The protein component of Staphylococcus aureus ribonuclease P posed a mixed chemical problem. The site ran across β-strands bordered by helices and basic loops, so a binder had to satisfy exposed backbone groups, cover small hydrophobic side chains and accommodate nearby positive charge. The binder was a 125-residue nanobody. All structures and binding effects were predicted by computation, and none was measured.

Target sequence: MLLEKAYRIKKNADFQRIYKKGHSVANRQFVVYTCNNKEIDHFRLGISVSKKLGNAVLRNKIKRAIRENFKVHKSHILAKDIIVIARQPAKDMTTLQIQNSLEHVLKIAKVFNKKIK

Starting nanobody: DVQLVESGGGLVQPGGSLRLSCAASGRTVSSYNMGWFRQAPGKEREFVVAIWRDGLPVDAVSLEGRFTISRDNAKNTVYLQINSLRPEDTAVYYCASSKSGGSGFFNKESYYKYWGQGTLVTVSS

The predicted pose of the binder on its target:
Amino acid sequence: MLLEKAYRIKKNADFQRIYKKGHSVANRQFVVYTCNNKEIDHFRLGISVSKKLGNAVLRNKIKRAIRENFKVHKSHILAKDIIVIARQPAKDMTTLQIQNSLEHVLKIAKVFNKKIK
Amino acid sequence: DVQLVESGGGLVQPGGSLRLSCAASGRTVSSYNMGWFRQAPGKEREFVVAIWRDGLPVDAVSLEGRFTISRDNAKNTVYLQINSLRPEDTAVYYCASSKSGGSGFFNKESYYKYWGQGTLVTVSS
Repeated sequence: MLLEKAYRIKKNADFQRIYKKGHSVANRQFVVYTCNNKEIDHFRLGISVSKKLGNAVLRNKIKRAIRENFKVHKSHILAKDIIVIARQPAKDMTTLQIQNSLEHVLKIAKVFNKKIK
Repeated sequence: DVQLVESGGGLVQPGGSLRLSCAASGRTVSSYNMGWFRQAPGKEREFVVAIWRDGLPVDAVSLEGRFTISRDNAKNTVYLQINSLRPEDTAVYYCASSKSGGSGFFNKESYYKYWGQGTLVTVSS
């Protein structure tokens, strides 16, 4: 099942705004930008995988793994604009390794529901 | 103690290229995350690019990939290559070195402990 269209960042202007105004963290395999957005009640996901990482088959594998991670955690992710950028070390990872690295960097980005009392 | 000294700024024409240098002392550039920021007149200082200890770079994608960071460990120096210069790139460019623990958001000033004095780049149209 695909992540719904409403959960996707598609416009270049939205990507540029998030890159400029957002907060960014990274682990070895991924960079994550997050940006507050008062106009949404659920997250929006943008994905960037450079052509320098590999051919279309590899890039689509990485993109699919990122989308699946967000789909699995859909109800636990805060209502923010989120861009995930794959770094070179991601090219050599299995799907399971990608999932583990994404969960790690997303915890660092503090995008999971952590309404601490 | 730790000093970061930027150089290579100057007056350039639109469409040109420039390479800035950041010579470090008191700290090994490969042992910390190193970054470049810039501040245009009347604006807040903004993130440009960084390079991790392991040599992996991170750029501000909002700058359309025109800014490339590199490092020469033997010279203990970090470089910023600026291509396709535009008038809006006119700013003072600062080299910065991360805090030891590296906590926080690397695209924000609070991530960095040491800063250079800056070097001025002017792009005349």

Residues were numbered sequentially along each chain, without an antibody scheme. Initially, the nanobody's CDR3 lay along target residues 22–26, while its CDR2 reached target Ala26, Arg28, Val31, Arg87 and Pro89. Every swap was made in the nanobody, and each mutant was compared with the template, the best design up to that point.

## Mutant 1: Tyrosine at 103

Ser103Tyr was expected to strengthen the complex and became part of the template. The CDR3 serine had made no lasting contact, whereas tyrosine lay against target Ala26, Asn27, His104 and Ile108. Its ring probably bridged strand and helix where serine could not reach. Elsewhere, the backbone hydrogen bond to target Arg87 passed from binder Leu56 to Pro57, and binder Val61 gained one to target Tyr33.

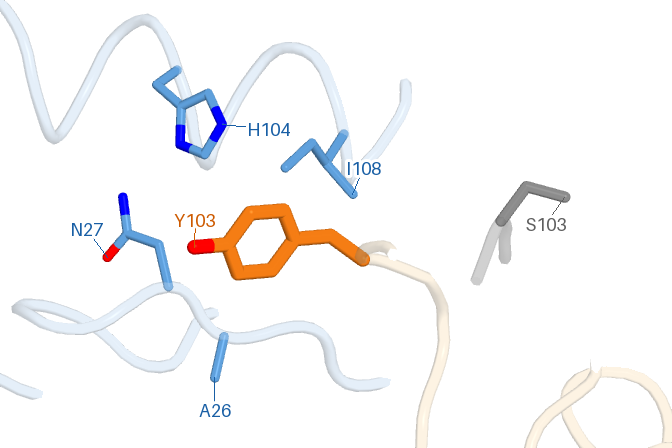
Ser103Tyr is shown in the new pose, with the old side chain gray, the new one orange and target Ala26, Asn27, His104 and Ile108 blue. Each close-up shows one of several predicted models, with close polar atoms joined by dashes; only those that persist from model to model count as bonds in the text.

## Mutant 2: Phenylalanine at 56

Leu56Phe weakened predicted binding and was discarded. This CDR2 leucine had rested against target Arg28 and Arg87, but phenylalanine met Pro89 instead. Hydrogen bonds from binder Val61 to target Tyr33 and from binder Asn107 to target Ser24 were also lost, suggesting that the larger ring disturbed the wider fit.

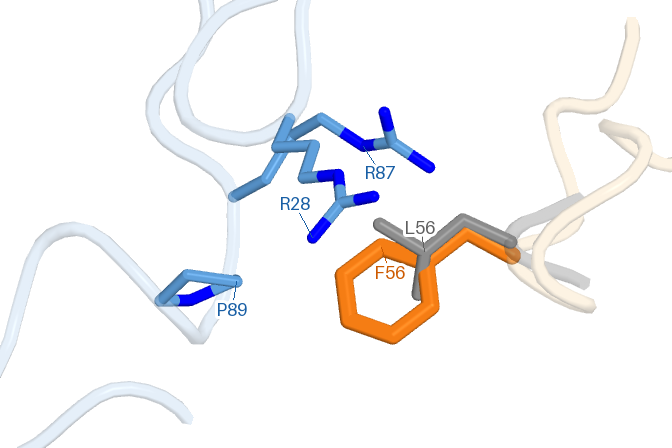
Leu56Phe is shown with target Arg28, Arg87 and Pro89.

## Mutant 3: Positions 103 and 108

With Tyr103Glu+Lys108Leu, modelled binding got better, and both swaps were carried forward. Glutamate gave up the tyrosine's contacts, while leucine, further along CDR3, touched target His23 as lysine had. The contacts did not explain the gain. A less positive binder may have suited this basic target, but neither swap was tested alone.

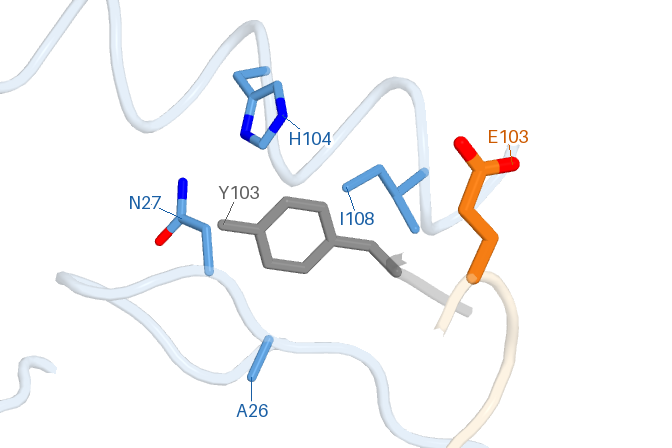
Tyr103Glu is shown with target Ala26, Asn27, His104 and Ile108.

## Mutant 4: Methionine at 106

Phe106Met rendered the nanobody far less sticky in the prediction, so the template stood. This CDR3 phenylalanine had covered target Ser24, Val25, Ala26 and Val31, its backbone hydrogen-bonded to that of Ser24. The mutant could not be placed reliably, perhaps because a flexible chain was a poor substitute for a flat ring.

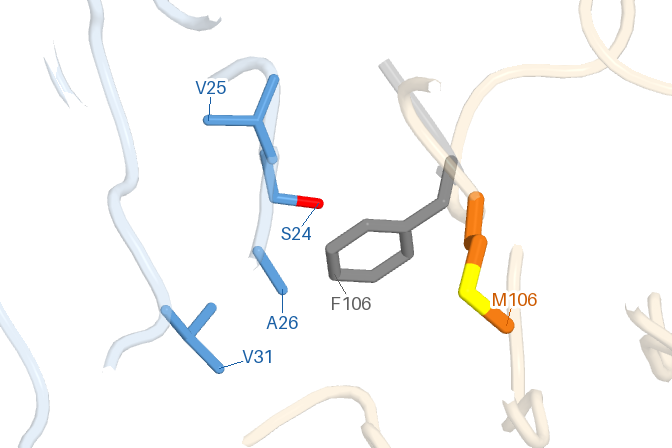
Phe106Met is overlaid on the template pose beside target Ser24, Val25, Ala26 and Val31.

## Mutant 5: Positions 105 and 106

Phe105Pro+Phe106Met was expected to weaken the complex greatly and was rejected. Binder Phe105 had contacted target His23, Ser24, Val25 and Ala109, and without the two CDR3 rings no dependable binding geometry emerged. Methionine alone had already been damaging, so the proline's contribution remained unknown.

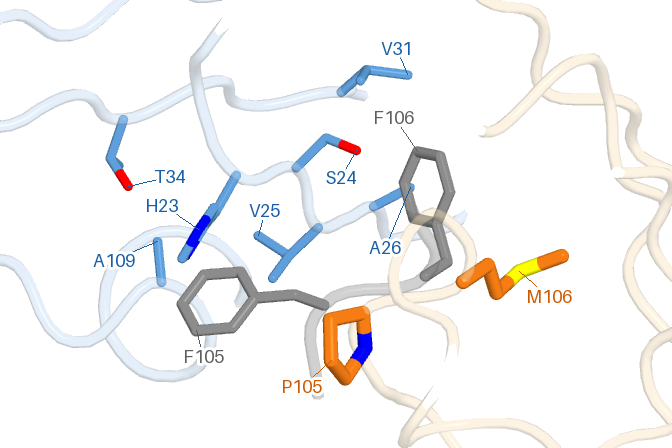
Phe105Pro+Phe106Met is overlaid on the template pose beside target His23, Ser24, Val25, Ala26, Val31 and Ala109.

## Mutant 6: Aspartate at 56, leucine at 105

Leu56Asp+Phe105Leu sharply weakened computed binding and was set aside. In the template, Leu56 lay against target Arg28, Arg87 and Pro89, and Phe105 spanned strand and helix. The mutant's position was uncertain. Any attraction between aspartate and the arginines apparently failed to compensate for replacing those two side chains.

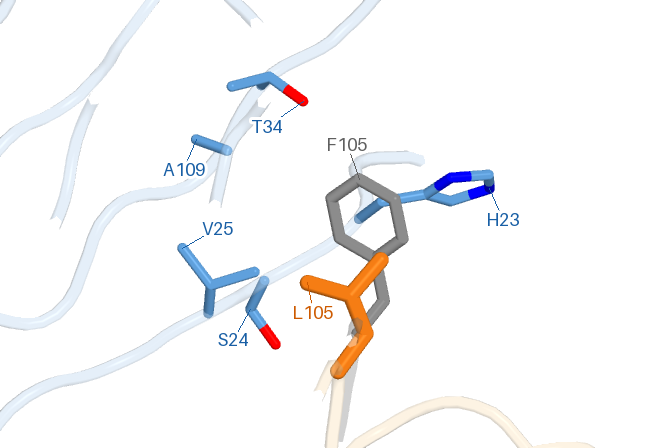
Phe105Leu is overlaid on the template pose beside target His23, Ser24, Val25, Thr34 and Ala109.

## Mutant 7: Positions 56 and 104

For Leu56Ile+Gly104Ile, predicted binding got much worse, and the template was retained. Gly104 in CDR3 had only grazed target Ser24, Val25 and Ile108, and the mutant found no convincing placement. Isoleucine may have crowded that loop or fitted the target arginines less well at position 56, but the effects could not be separated.

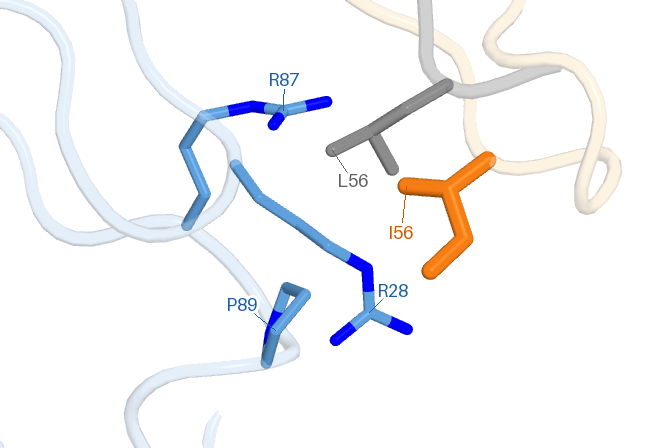
Leu56Ile is shown with target Arg28, Arg87 and Pro89.

## Mutant 8: Positions 56 and 106

Leu56Val+Phe106Ile left the nanobody with a far weaker modelled grip and was dropped. The binder shifted, with valine only brushing target Arg28. Isoleucine lost the ring's packing and paired its backbone with target Ala26 instead of Ser24, suggesting that CDR3 had slipped along the strand.

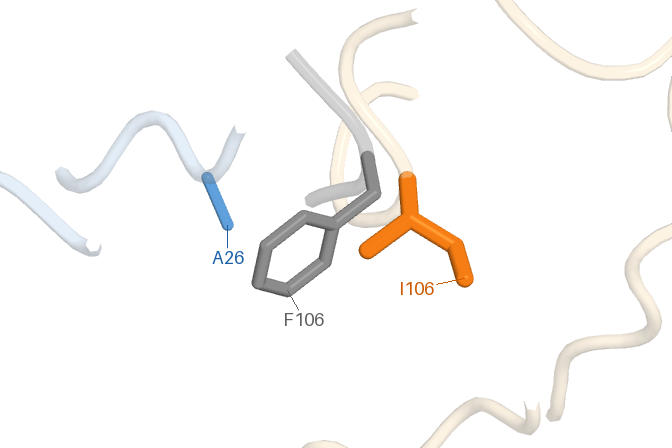
Phe106Ile is shown in the new pose beside target Ala26.

## Mutant 9: Positions 105 and 108

Phe105Leu+Leu108Tyr was predicted to destabilize the complex severely and was not kept. Both original side chains had touched target His23, with Phe105 also reaching target Val25 and Ala109. No new contacts could be assigned with confidence. A ring at binder position 108 apparently could not stand in for one at 105, although either swap might have done the harm.

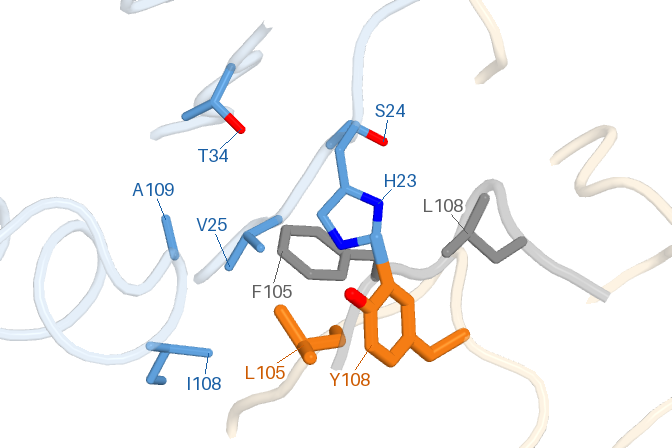
Phe105Leu+Leu108Tyr is shown with target His23, Ser24, Val25, Thr34, Ile108 and Ala109.

## Mutant 10: Leucine at 106

Phe106Leu greatly weakened predicted binding, leaving the template unchanged. Whereas phenylalanine had lain across target residues 24–26 and Val31, leucine gave no trustworthy arrangement. Together with the methionine result, this implied that hydrophobicity alone was insufficient here.

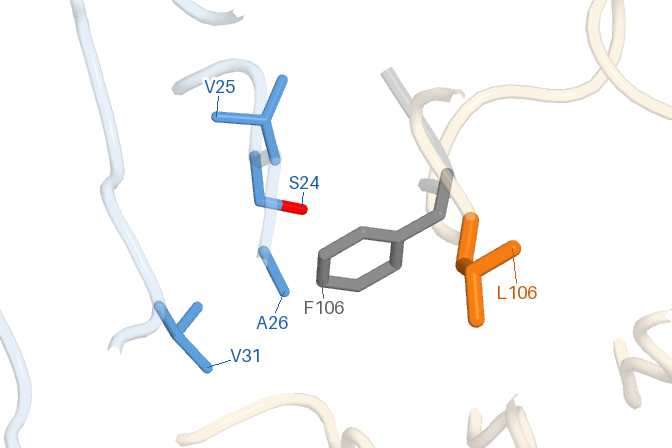
Phe106Leu is overlaid on the template pose beside target Ser24, Val25, Ala26 and Val31.

## Mutant 11: Positions 52 and 103

With Trp52Phe+Glu103Tyr, computed binding got better, and the pair entered the template. The smaller CDR2 ring kept the contact with target Ala26. Tyrosine regained target Ala26, Asn27, His104 and Ile108, which glutamate had not engaged, and binder Phe105 traded target Ser24 for Lys110. The restored packing plausibly helped, though its share was not isolated.

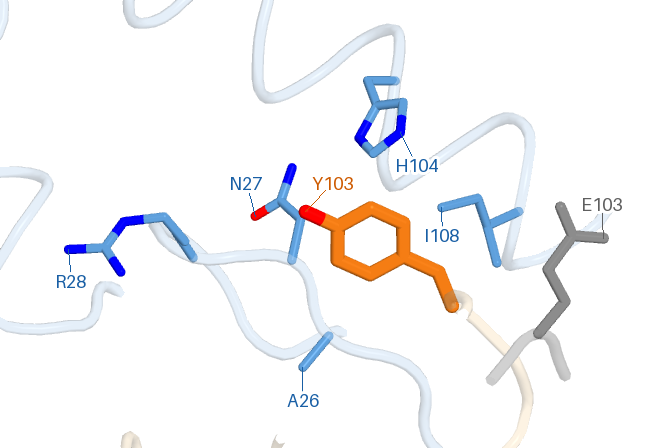
Glu103Tyr is shown with target Ala26, Asn27, Arg28, His104 and Ile108.

## Mutant 12: Histidine at 106

Phe106His made the nanobody stickier toward the target in the prediction and was adopted. Histidine preserved the backbone pairing and the packing on target residues 24–26, and added a hydrogen bond to Ser24. It did not contact target Val31, which binder Val58 regained, and a salt bridge between binder Glu46 and target Lys20 was lost. A flat ring with a polar edge seemed to suit this strand.

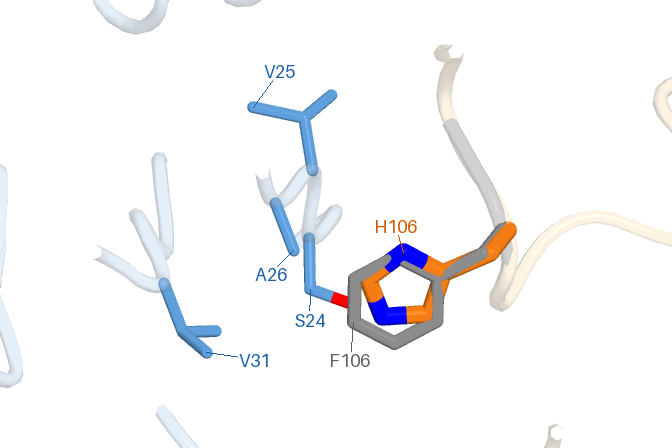
Phe106His is shown with target Ser24, Val25, Ala26 and Val31.

## Mutant 13: Positions 104 and 106

Gly104Lys+His106Asp was expected to weaken the complex greatly and was rejected. Lysine lost glycine's light contacts, and aspartate merely skimmed target Val25, without histidine's bonds to Ser24. The nanobody moved, and its Tyr103 left target Ala26 and Asn27. Added bulk, the missing ring or the new charges could each have been responsible.

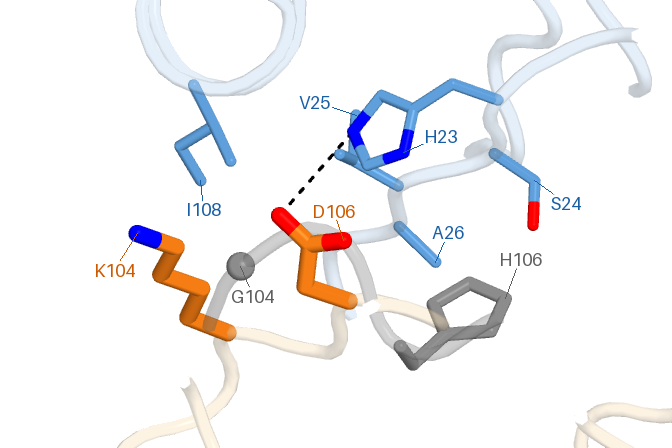
Gly104Lys+His106Asp is shown with target His23, Ser24, Val25, Ala26 and Ile108.

## Mutant 14: Glutamine at 56, leucine at 105

Leu56Gln+Phe105Leu severely weakened modelled binding and was discarded. Binder Leu56 had met target Arg28 and Arg87, and binder Phe105 had met target His23, Val25, Ala109 and Lys110, but the mutant's interface was unresolved. Every pair containing Phe105Leu had fared badly, which implicated the lost ring without proving its role.

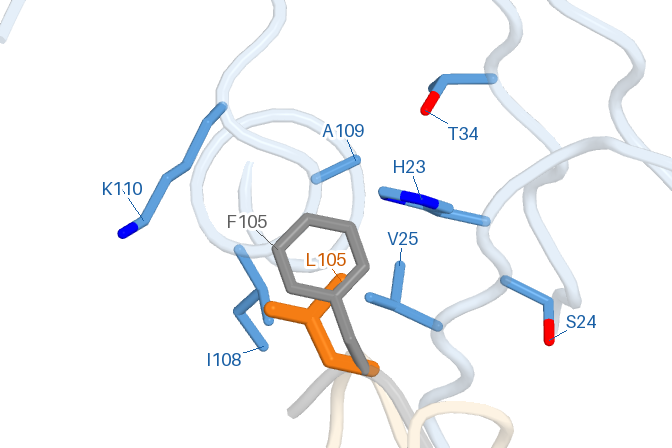
Phe105Leu is overlaid on the template pose beside target His23, Ser24, Val25, Ala109 and Lys110.

## Mutant 15: Valine at 103

For Tyr103Val, predicted binding got much worse, and tyrosine was retained. Valine scarcely reached target Ala26 and lost Asn27, His104 and Ile108. Its short reach probably mattered, but glutamate had also lacked these contacts within an improved double mutant, so charge or branching may have contributed.

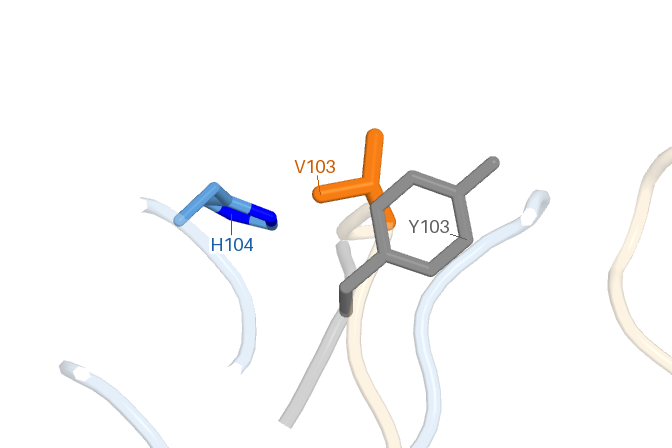
Tyr103Val is shown in the new pose beside target His104.

## What the predictions favored

The best design was mutant 12, carrying Trp52Phe+Ser103Tyr+Phe106His+Lys108Leu. It was predicted to bind far better than the starting nanobody, through a confidently modelled interface.

Final nanobody: DVQLVESGGGLVQPGGSLRLSCAASGRTVSSYNMGWFRQAPGKEREFVVAIFRDGLPVDAVSLEGRFTISRDNAKNTVYLQINSLRPEDTAVYYCASSKSGGYGFHNLESYYKYWGQGTLVTVSS

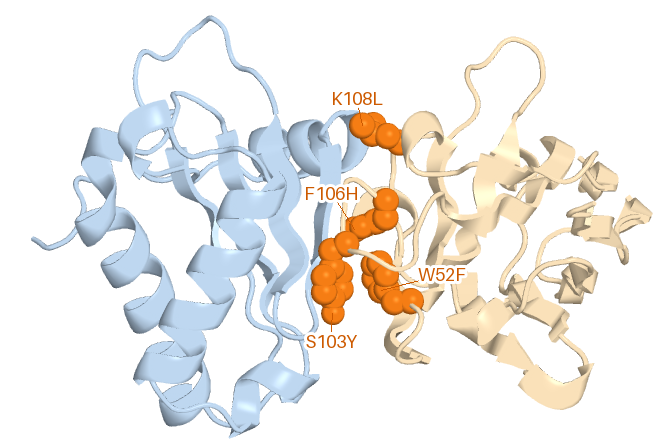
The final complex is shown with the target pale blue, the nanobody pale orange and the side chains changed from the start as orange spheres.

The predictions favored an aromatic CDR3 laid along the target strand: tyrosine at 103 reaching the helix, phenylalanine at 105, and a flat ring at 106, preferably histidine bonded to target Ser24. Binder Asn107 supplied further hydrogen bonds. In CDR2, Asp54 formed a salt bridge with target Arg28, and Leu56 rested against target Arg28 and Arg87. Binder Phe52 and Leu108 offered nonpolar contact with target Ala26 and His23, respectively, although each arrived with another swap.

Single swaps argued against methionine or leucine at binder position 106, valine at 103 and phenylalanine at 56. Paired swaps argued, less conclusively, against other replacements for Leu56, enlarging Gly104 or removing the ring at 105.